# Design review: a two-helix minibinder against small ribosomal subunit protein uS8

The target was small ribosomal subunit protein uS8.

Target sequence: MNLSDPVANMLTSIRNANMRGYKTVIFPYSVFKWQICKKLVGNNFLSQCWYDDKNRNIKVDIKYANQNSRIHQIKKISKPSQHIHWQVAELKKNCRGRGFYFISTPFGLLTHREALAKNQGGKIIFFIS

Starting binder: QYRPEYERLARESLEEGRRLYEELRAAGDNSEEARERLANAQEDIELFQELVEEHERMRRRQQ

The predicted pose of the binder on its target:
Amino acid sequence: MNLSDPVANMLTSIRNANMRGYKTVIFPYSVFKWQICKKLVGNNFLSQCWYDDKNRNIKVDIKYANQNSRIHQIKKISKPSQHIHWQVAELKKNCRGRGFYFISTPFGLLTHREALAKNQGGKIIFFIS
Amino acid sequence: QYRPEYERLARESLEEGRRLYEELRAAGDNSEEARERLANAQEDIELFQELVEEHERMRRRQQ
Repeated sequence: MNLSDPVANMLTSIRNANMRGYKTVIFPYSVFKWQICKKLVGNNFLSQCWYDDKNRNIKVDIKYANQNSRIHQIKKISKPSQHIHWQVAELKKNCRGRGFYFISTPFGLLTHREALAKNQGGKIIFFIS
Repeated sequence: QYRPEYERLARESLEEGRRLYEELRAAGDNSEEARERLANAQEDIELFQELVEEHERMRRRQQ
């Protein structure tokens, strides 16, 4: 477990549950993790998410259709030791093909398509396909 | 382009992170789980402080 990268720990928990076919994943709350989970629900990778205020945990359900989830790959891009920022030109060049890059911007957490639509670059948090 | 509603959201996120950090620190729990939660809150503070500063820079340029 990587205690110095809470987002990576969350993404690893989701990846492991997906590989095992589990529906529900639980992990410690943070404001940024909550924002990520809401975006994943909005992009149909998770079916829903809840905040368990008593235990200060986030609970998420992975979305399955026909016994398969939509998740093929989850990869953290920026690390504590190396922050990756892409401007619009770099987004156009690097964000090709299937999948979603999630970018932290002044306008909130955006997919690469949303960021391009706003002509906005930012810090590349993770990729999911 | 500067938009006040996004600065407000960044500030609200920062304030929530700081509140959580203070609650966890005040609890004085030295368990590994508590240290992890404190690290989560600290990372929130760092992230949202940077976003608040970016919004302040954007606002100043507009003025």

All structures and outcomes below are model predictions, and none has been checked by experiment.

## Round 1: Tyr6Ala + Leu24Ile + Leu47Met

These mutations were together predicted to be harmful. In the binder's first helix, Tyr6 had rested against target Phe107, whereas alanine only grazed target Pro106; binder Arg3 took up the Phe107 contact. Ile24, like the leucine, hardly reached target Arg56, and Met47 in the second helix still lay against target Phe32. Losing the aromatic ring may have mattered, but its effect was not isolated.

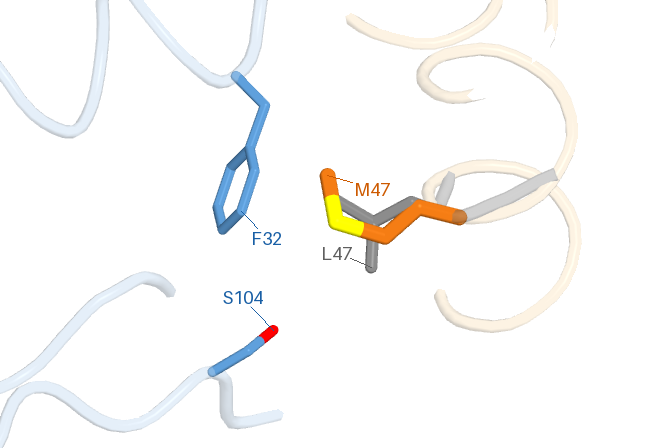
Leu47Met near target Phe32 and Ser104, with the old side chain in gray, the new one in orange and target residues in blue. Each close-up shows one of several predicted models, with close polar atoms joined by dashes; the description keeps to bonds found in a majority of the models.

## Round 2: Glu23Tyr + Ala39Leu + Asp44Tyr

The predicted effect was strongly negative, and the variant could not be placed reliably on the target. In the parent, Glu23 formed a salt bridge with target Arg56, and Ala39 brushed target Leu3. Binder Asp44 sat against target Ser30 and Val31 while hydrogen bonding to the backbone of Val31 and Phe32. Two acidic groups with specific partners had thus been replaced by bulky rings.

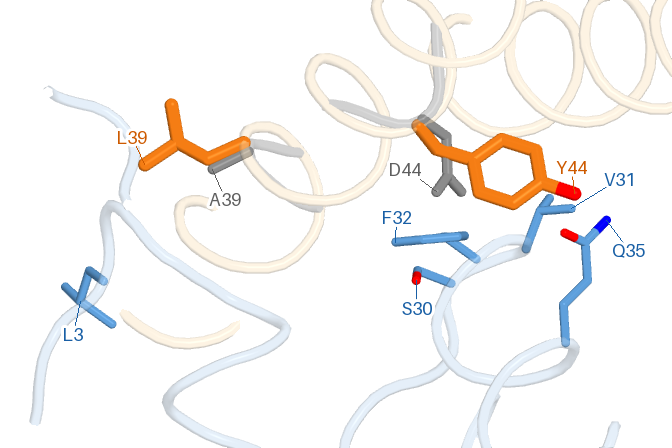
Asp44Tyr and Ala39Leu, overlaid on the parent's pose, near target Leu3, Ser30, Val31, Phe32 and Gln35.

## Round 3: Leu20Glu + Asn40Asp + His55Met

This variant scored below the parent. Binder Leu20 had lain against target Tyr29 and Arg56; glutamate instead paired with Arg56, and binder Glu23 lost its own bridge, so one ion pair merely replaced another. Asp40 added a salt bridge to target Lys33. Met55 still touched target Pro106 but could not make histidine's hydrogen bond to its backbone. The new ion pairs apparently did not cover these losses.

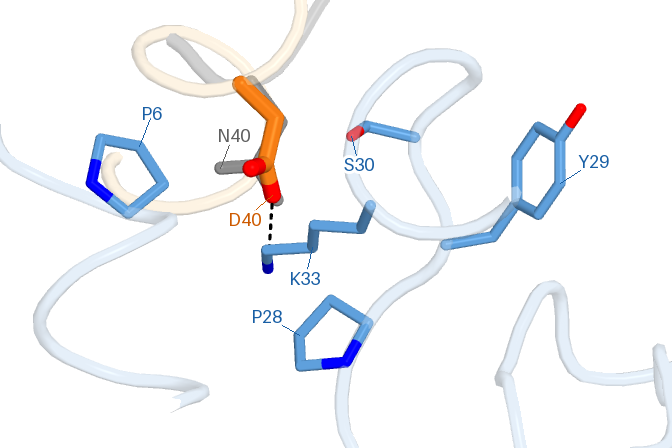
Asn40Asp near target Pro6, Pro28, Tyr29, Ser30 and Lys33.

## Round 4: Tyr6Val + Glu16Val + Phe48Val

The three valines were predicted to be very harmful, leaving no dependable binding pose. In the parent, Tyr6 met target Phe107, Glu16 hydrogen bonded to target Tyr29, and Phe48 covered target Val31, Phe32 and Gln35. Valine is short and has no polar group, so it probably could not reach or replace these contacts.

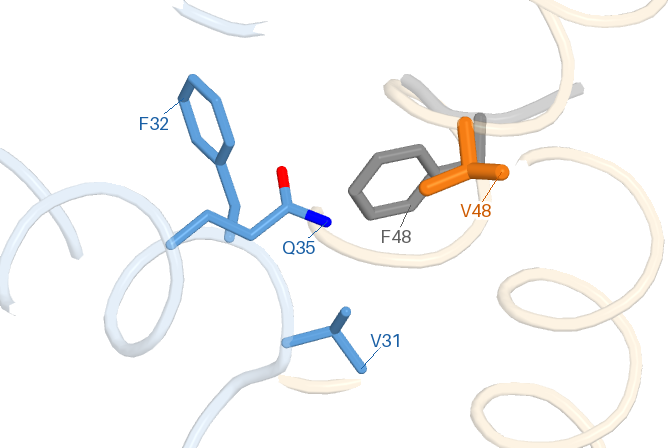
Phe48Val, overlaid on the parent's pose, near target Val31, Phe32 and Gln35.

## Round 5: Arg35Gln + Asn40Asp + His55Asn

This combination was predicted to bind more tightly and became the parent. Binder position 35 had no lasting target contact as either residue. Asp40 kept the contact with target Pro6 and added a hydrogen bond to Ser30 and a salt bridge to Lys33. Binder Asn55 preserved the hydrogen bond to the target's Pro106 backbone, while binder Glu54 and Met58 gained contacts with Pro106 and Phe107, respectively. Asp40 had also appeared in round 3, so it was no guarantee of a gain.

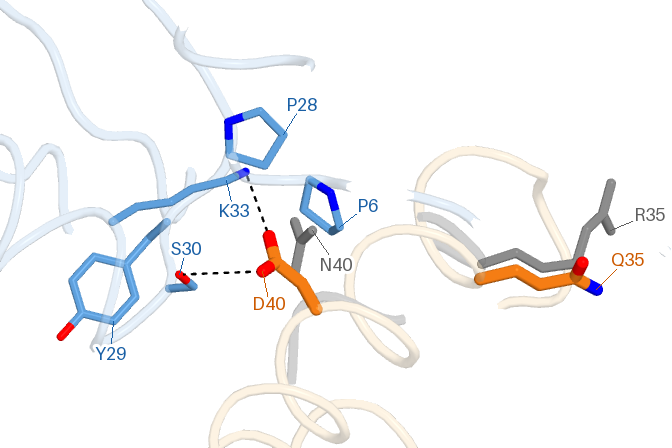
Asn40Asp and Arg35Gln, with target Pro6, Pro28, Tyr29, Ser30 and Lys33.

## Round 6: Leu47Val

Leu47Val was superior by the score and was carried forward. Both side chains lay against target Phe32, and the differences appeared elsewhere. Binder Arg37 regained a hydrogen bond to the backbone of target Asn55, and binder Asp44 regained contact with target Ser30, although two other hydrogen bonds disappeared. The smaller side chain may have let the second helix settle more comfortably.

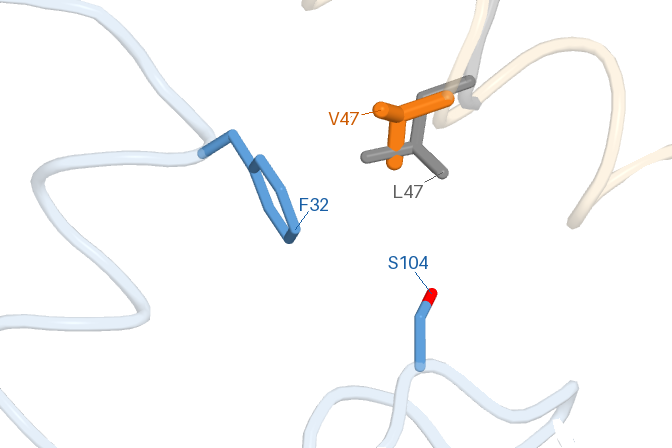
Leu47Val beside target Phe32 and Ser104.

## Round 7: Gln62Ala

This mutation was predicted to be harmless but brought no gain, so the parent stayed. Position 62, at the end of the binder's second helix, made no persistent target contact as glutamine or alanine.

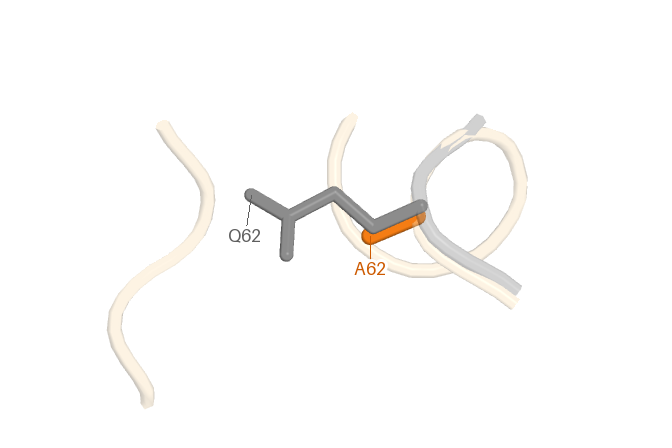
Gln62Ala, with no target residue near enough to be drawn.

## Round 8: Glu16Ile + Glu23Gln + Arg37Tyr

The variant scored far below the parent. Ile16 still touched target Val31 but lost the hydrogen bond to Tyr29, and neutral Gln23 gave up the salt bridge to target Arg56. Binder Ser13 and Leu20 also lost their contacts with target Gln35 and Tyr29. Tyr37 reproduced arginine's hydrogen bonds to target Asn57 and the backbone of Asn55 and Arg56. The visible losses therefore lay along the first helix, though a cost from Tyr37 could not be excluded.

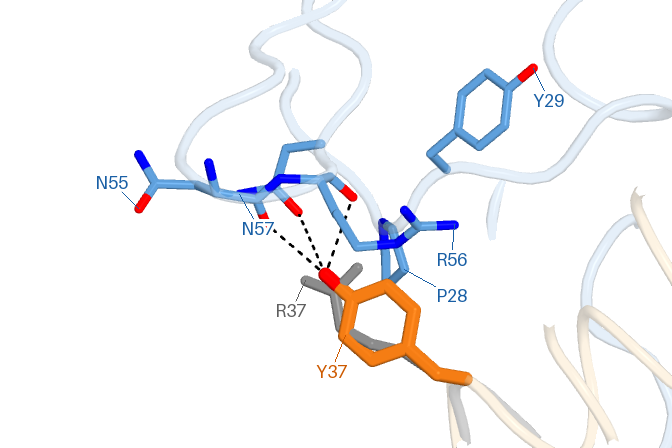
Arg37Tyr near target Pro28, Tyr29, Asn55, Arg56 and Asn57.

## Round 9: Asp44Tyr

On its own, Asp44Tyr was predicted to be severely harmful, and no credible pose remained. Target Val31 and Phe32 begin a helix, where exposed backbone NH groups suit a compact carboxylate. Tyrosine probably could neither fit there nor accept the same hydrogen bonds. This mutation could have sufficed to explain round 2.

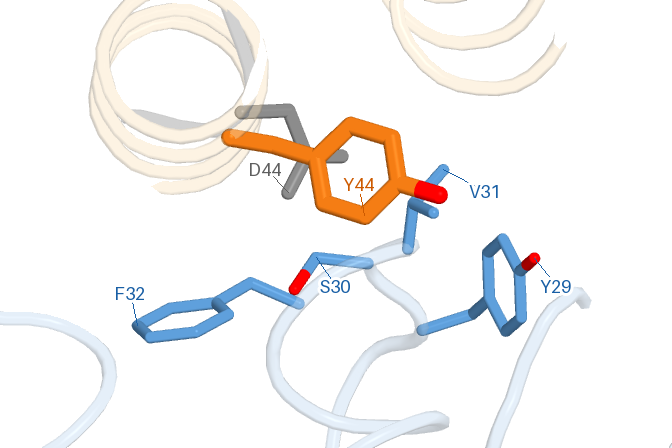
Asp44Tyr, overlaid on the parent's pose, near target Tyr29, Ser30, Val31 and Phe32.

## Round 10: Ser13Val + Ala39Leu + Asp44Asn

Much weaker binding was predicted for this set. Val13 traded a hydrogen bond to target Gln35 for contact with Val31, and binder Glu16 and Leu20 lost their hold on target Tyr29. Leu39 reached target Leu3. Asn44 kept both backbone hydrogen bonds and added one to target Ser30. A neutral amide may be a poorer partner for the start of a helix, but the disturbance of the binder's first helix was also a plausible cause.

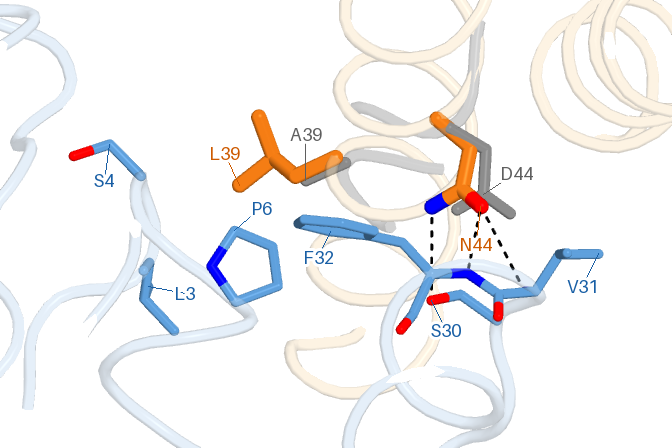
Asp44Asn and Ala39Leu near target Leu3, Ser4, Pro6, Ser30, Val31 and Phe32.

## Round 11: Arg37Tyr + Glu43Lys + Leu51Ile

These mutations were greatly inferior by the score, and the binder's placement became uncertain. In the parent, Arg37 bonded to the target's Asn55 to Asn57 segment, Glu43 lay on target Pro6 close to the like-charged Asp5, and Leu51 skimmed target Ser104 to Pro106. Lysine should have removed the repulsion, yet did not rescue the combination. Tyr37 had allowed a pose in round 8, so the cause remained unclear.

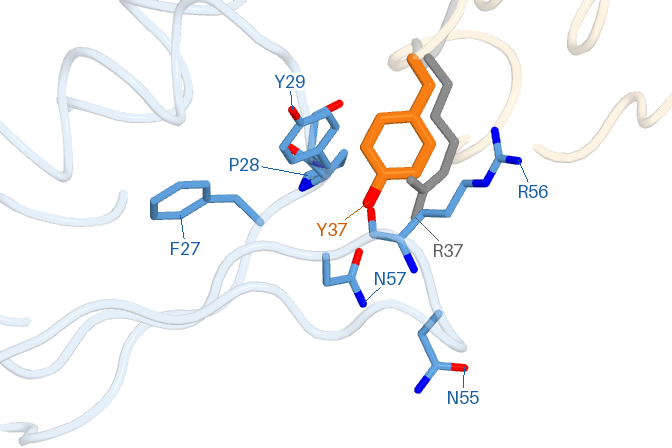
Arg37Tyr, overlaid on the parent's pose, near target Phe27, Pro28, Tyr29, Asn55, Arg56 and Asn57.

## Round 12: Glu16Lys

The predicted effect of this charge reversal was neutral, and the parent was kept. Binder Lys16 lost the hydrogen bond to target Tyr29 and only grazed Val31. Those glutamate contacts therefore seemed dispensable, making their loss an unlikely sole explanation for rounds 4, 8 and 10.

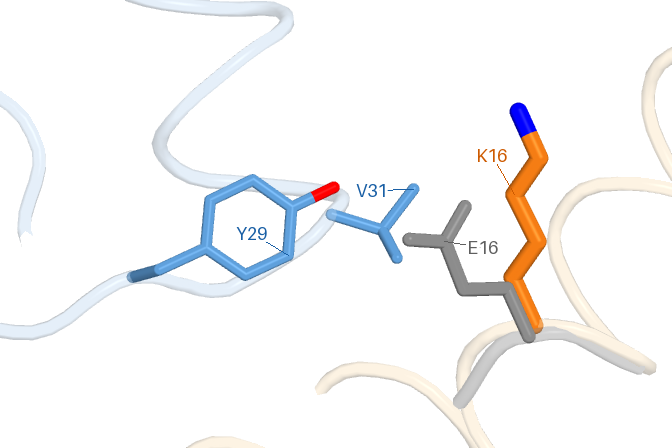
Glu16Lys near target Tyr29 and Val31.

## Round 13: Tyr6Pro + Glu43Asn + Asp44Leu

This trio was predicted to be highly harmful and yielded no trustworthy pose. Proline removed the ring that had met target Phe107 and could have distorted the binder's first helix. Asn43 replaced the acid lying on target Pro6. Leu44 had no way to hydrogen bond to the target's Val31 and Phe32 backbone, a likely contributor given round 9.

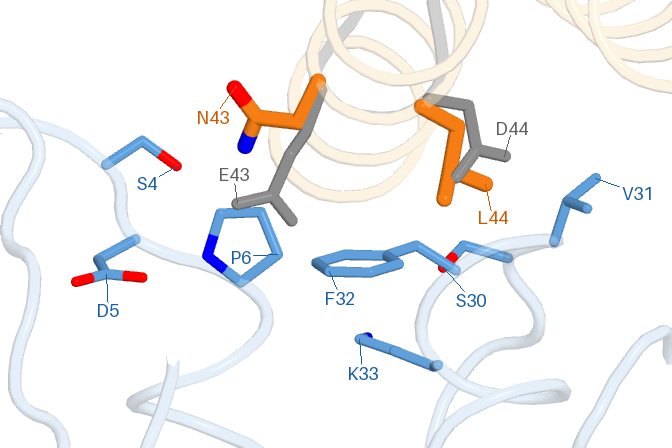
Asp44Leu and Glu43Asn, overlaid on the parent's pose, near target Ser4 to Pro6 and Ser30 to Lys33.

## Round 14: Ala39Thr

Ala39Thr scored about level with the parent and was not retained. Alanine had only brushed target Ser4 and Pro6. Threonine packed against Pro6, but binder Glu43 lost its contact with the same residue, suggesting an even exchange.

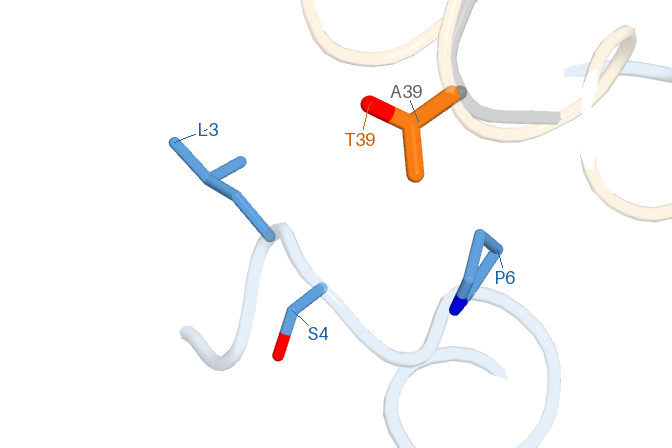
Ala39Thr near target Leu3, Ser4 and Pro6.

## Round 15: Ala10Asn + Leu20Met + Asp40Asn

Together these were predicted to be helpful, and the variant became the parent. Binder Ala10 had made no steady contact, whereas asparagine hydrogen bonded to the backbone of target Pro106. Met20 lay along target Arg56 instead of Tyr29. Position 40 returned to asparagine, holding target Lys33 by a hydrogen bond in place of the salt bridge. Binder Glu50 also gained a hydrogen bond to target His85, while binder Ser13 lost its bond to Gln35. The added tie to the Pro106 loop was a plausible source of the gain, but was never tested alone.

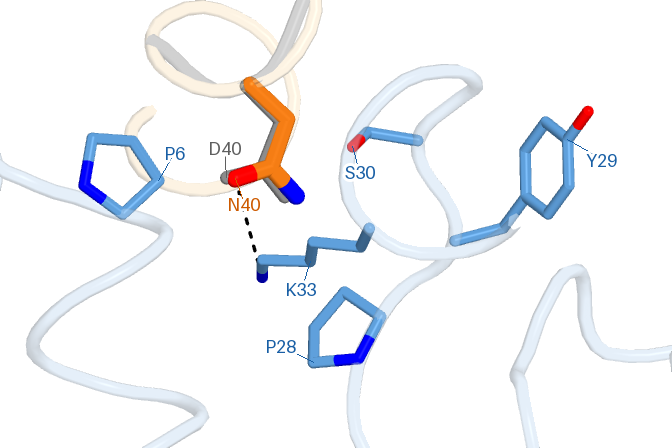
Asp40Asn near target Pro6, Pro28, Tyr29, Ser30 and Lys33.

## Round 16: Arg37Ile + Phe48Arg + Glu50His

The predicted effect was sharply negative, with no well-defined complex. Isoleucine could not supply binder Arg37's hydrogen bonds to target Asn55, Arg56 and Asn57. Arg48 put a charge where a ring had covered hydrophobic target Val31 and Phe32, and His50 replaced the partner of target His85. Any of these could have contributed.

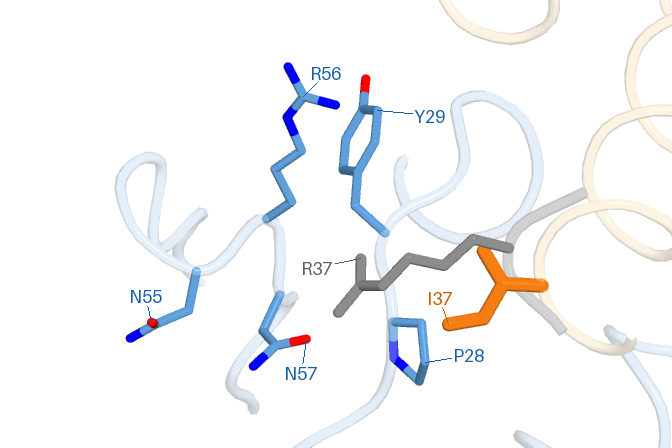
Arg37Ile, overlaid on the parent's pose, near target Pro28, Tyr29, Asn55, Arg56 and Asn57.

## Round 17: Glu16Gln + Phe48Ile + Leu51Trp

This variant was predicted to bind more weakly. Leu51 had touched target Thr105; tryptophan also reached Phe32, Pro106 and Gly108, and hydrogen bonded to Ser104 and the Thr105 backbone. However, Ile48 only grazed target Val31, Gln16 lost steady contact, and the polar links from binder Glu23, Glu50 and Asn55 vanished. The tryptophan's broad contacts apparently did not offset these losses, and its bulk may have caused some of them.

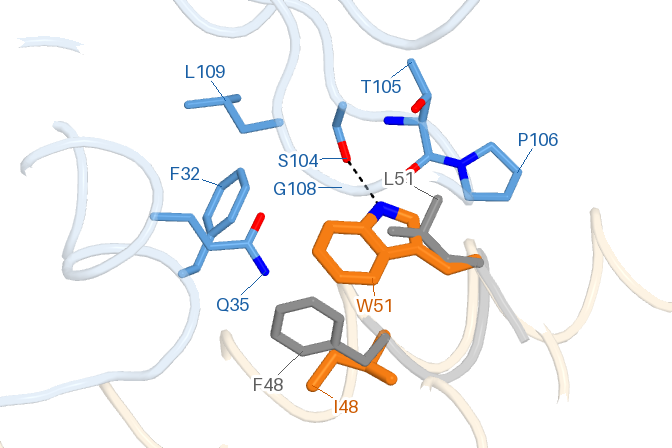
Leu51Trp and Phe48Ile near target Phe32, Gln35, Ser104 to Pro106, Gly108 and Leu109.

## Round 18: Met20Gln + Glu23Tyr + Val47Phe

The combination was inferior by the score. Gln20 still lay along target Arg56, but Tyr23 lost the salt bridge to it and found no other stable partner. Phe47 kept the contact with target Phe32 and extended to Ser104, while binder Asn55 lost its bond to the Pro106 backbone. The larger ring may have shifted the helix, consistent with valine's advantage over leucine in round 6.

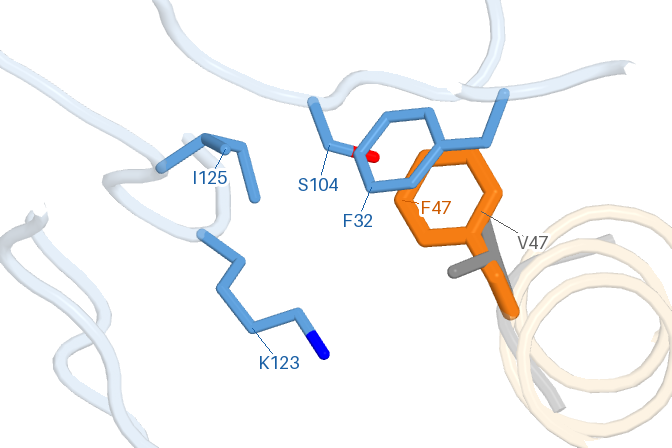
Val47Phe near target Phe32, Ser104, Lys123 and Ile125.

## The resulting design

The best design came from round 15. It scored far above the starting binder, had a confidently predicted interface, and carried Ala10Asn + Leu20Met + Arg35Gln + Leu47Val + His55Asn.

Final binder: QYRPEYERLNRESLEEGRRMYEELRAAGDNSEEAQERLANAQEDIEVFQELVEENERMRRRQQ

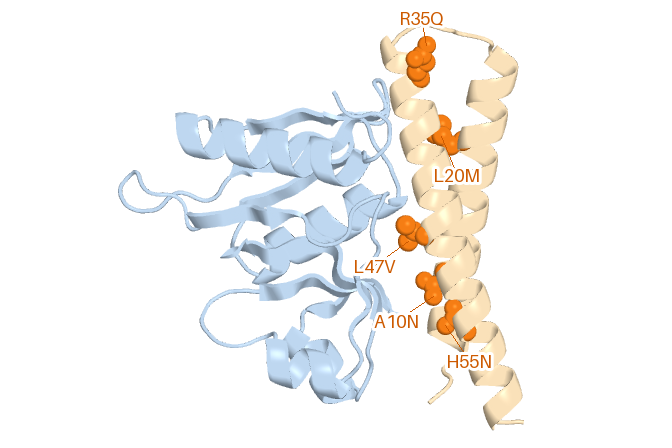
The whole final complex, with the target in pale blue, the binder in pale orange and side chains that differ from the start as orange spheres.

## What the predictions favored against uS8

The predictions favored a small hydrogen bond acceptor, aspartate, at binder position 44, facing the backbone of target Val31 and Phe32. Beside it, they favored phenylalanine at 48 and compact valine at 47 against the same hydrophobic patch. Only Asp44 and Val47 were supported by single mutations; the other preferences rested on combinations.

Around target Arg56, the best design used an acid at binder position 23, a flexible nonpolar side chain at 20, and Arg37 to bond with the neighboring backbone and Asn57. At the target's Pro106 and Phe107 loop, it used hydrogen bond donors at 10 and 55, with packing from Tyr6 and Met58. Either aspartate or asparagine at binder position 40 engaged target Lys33, and the mutations tried singly at 16, 39 and 62 made little difference.

The predictions argued most clearly against bulky or nonpolar residues at 44. Every variant that replaced Tyr6, Glu23, Arg37 or Phe48 also scored lower, as did those with methionine or phenylalanine at 47. New contacts generally did not pay when several established ones were lost alongside them.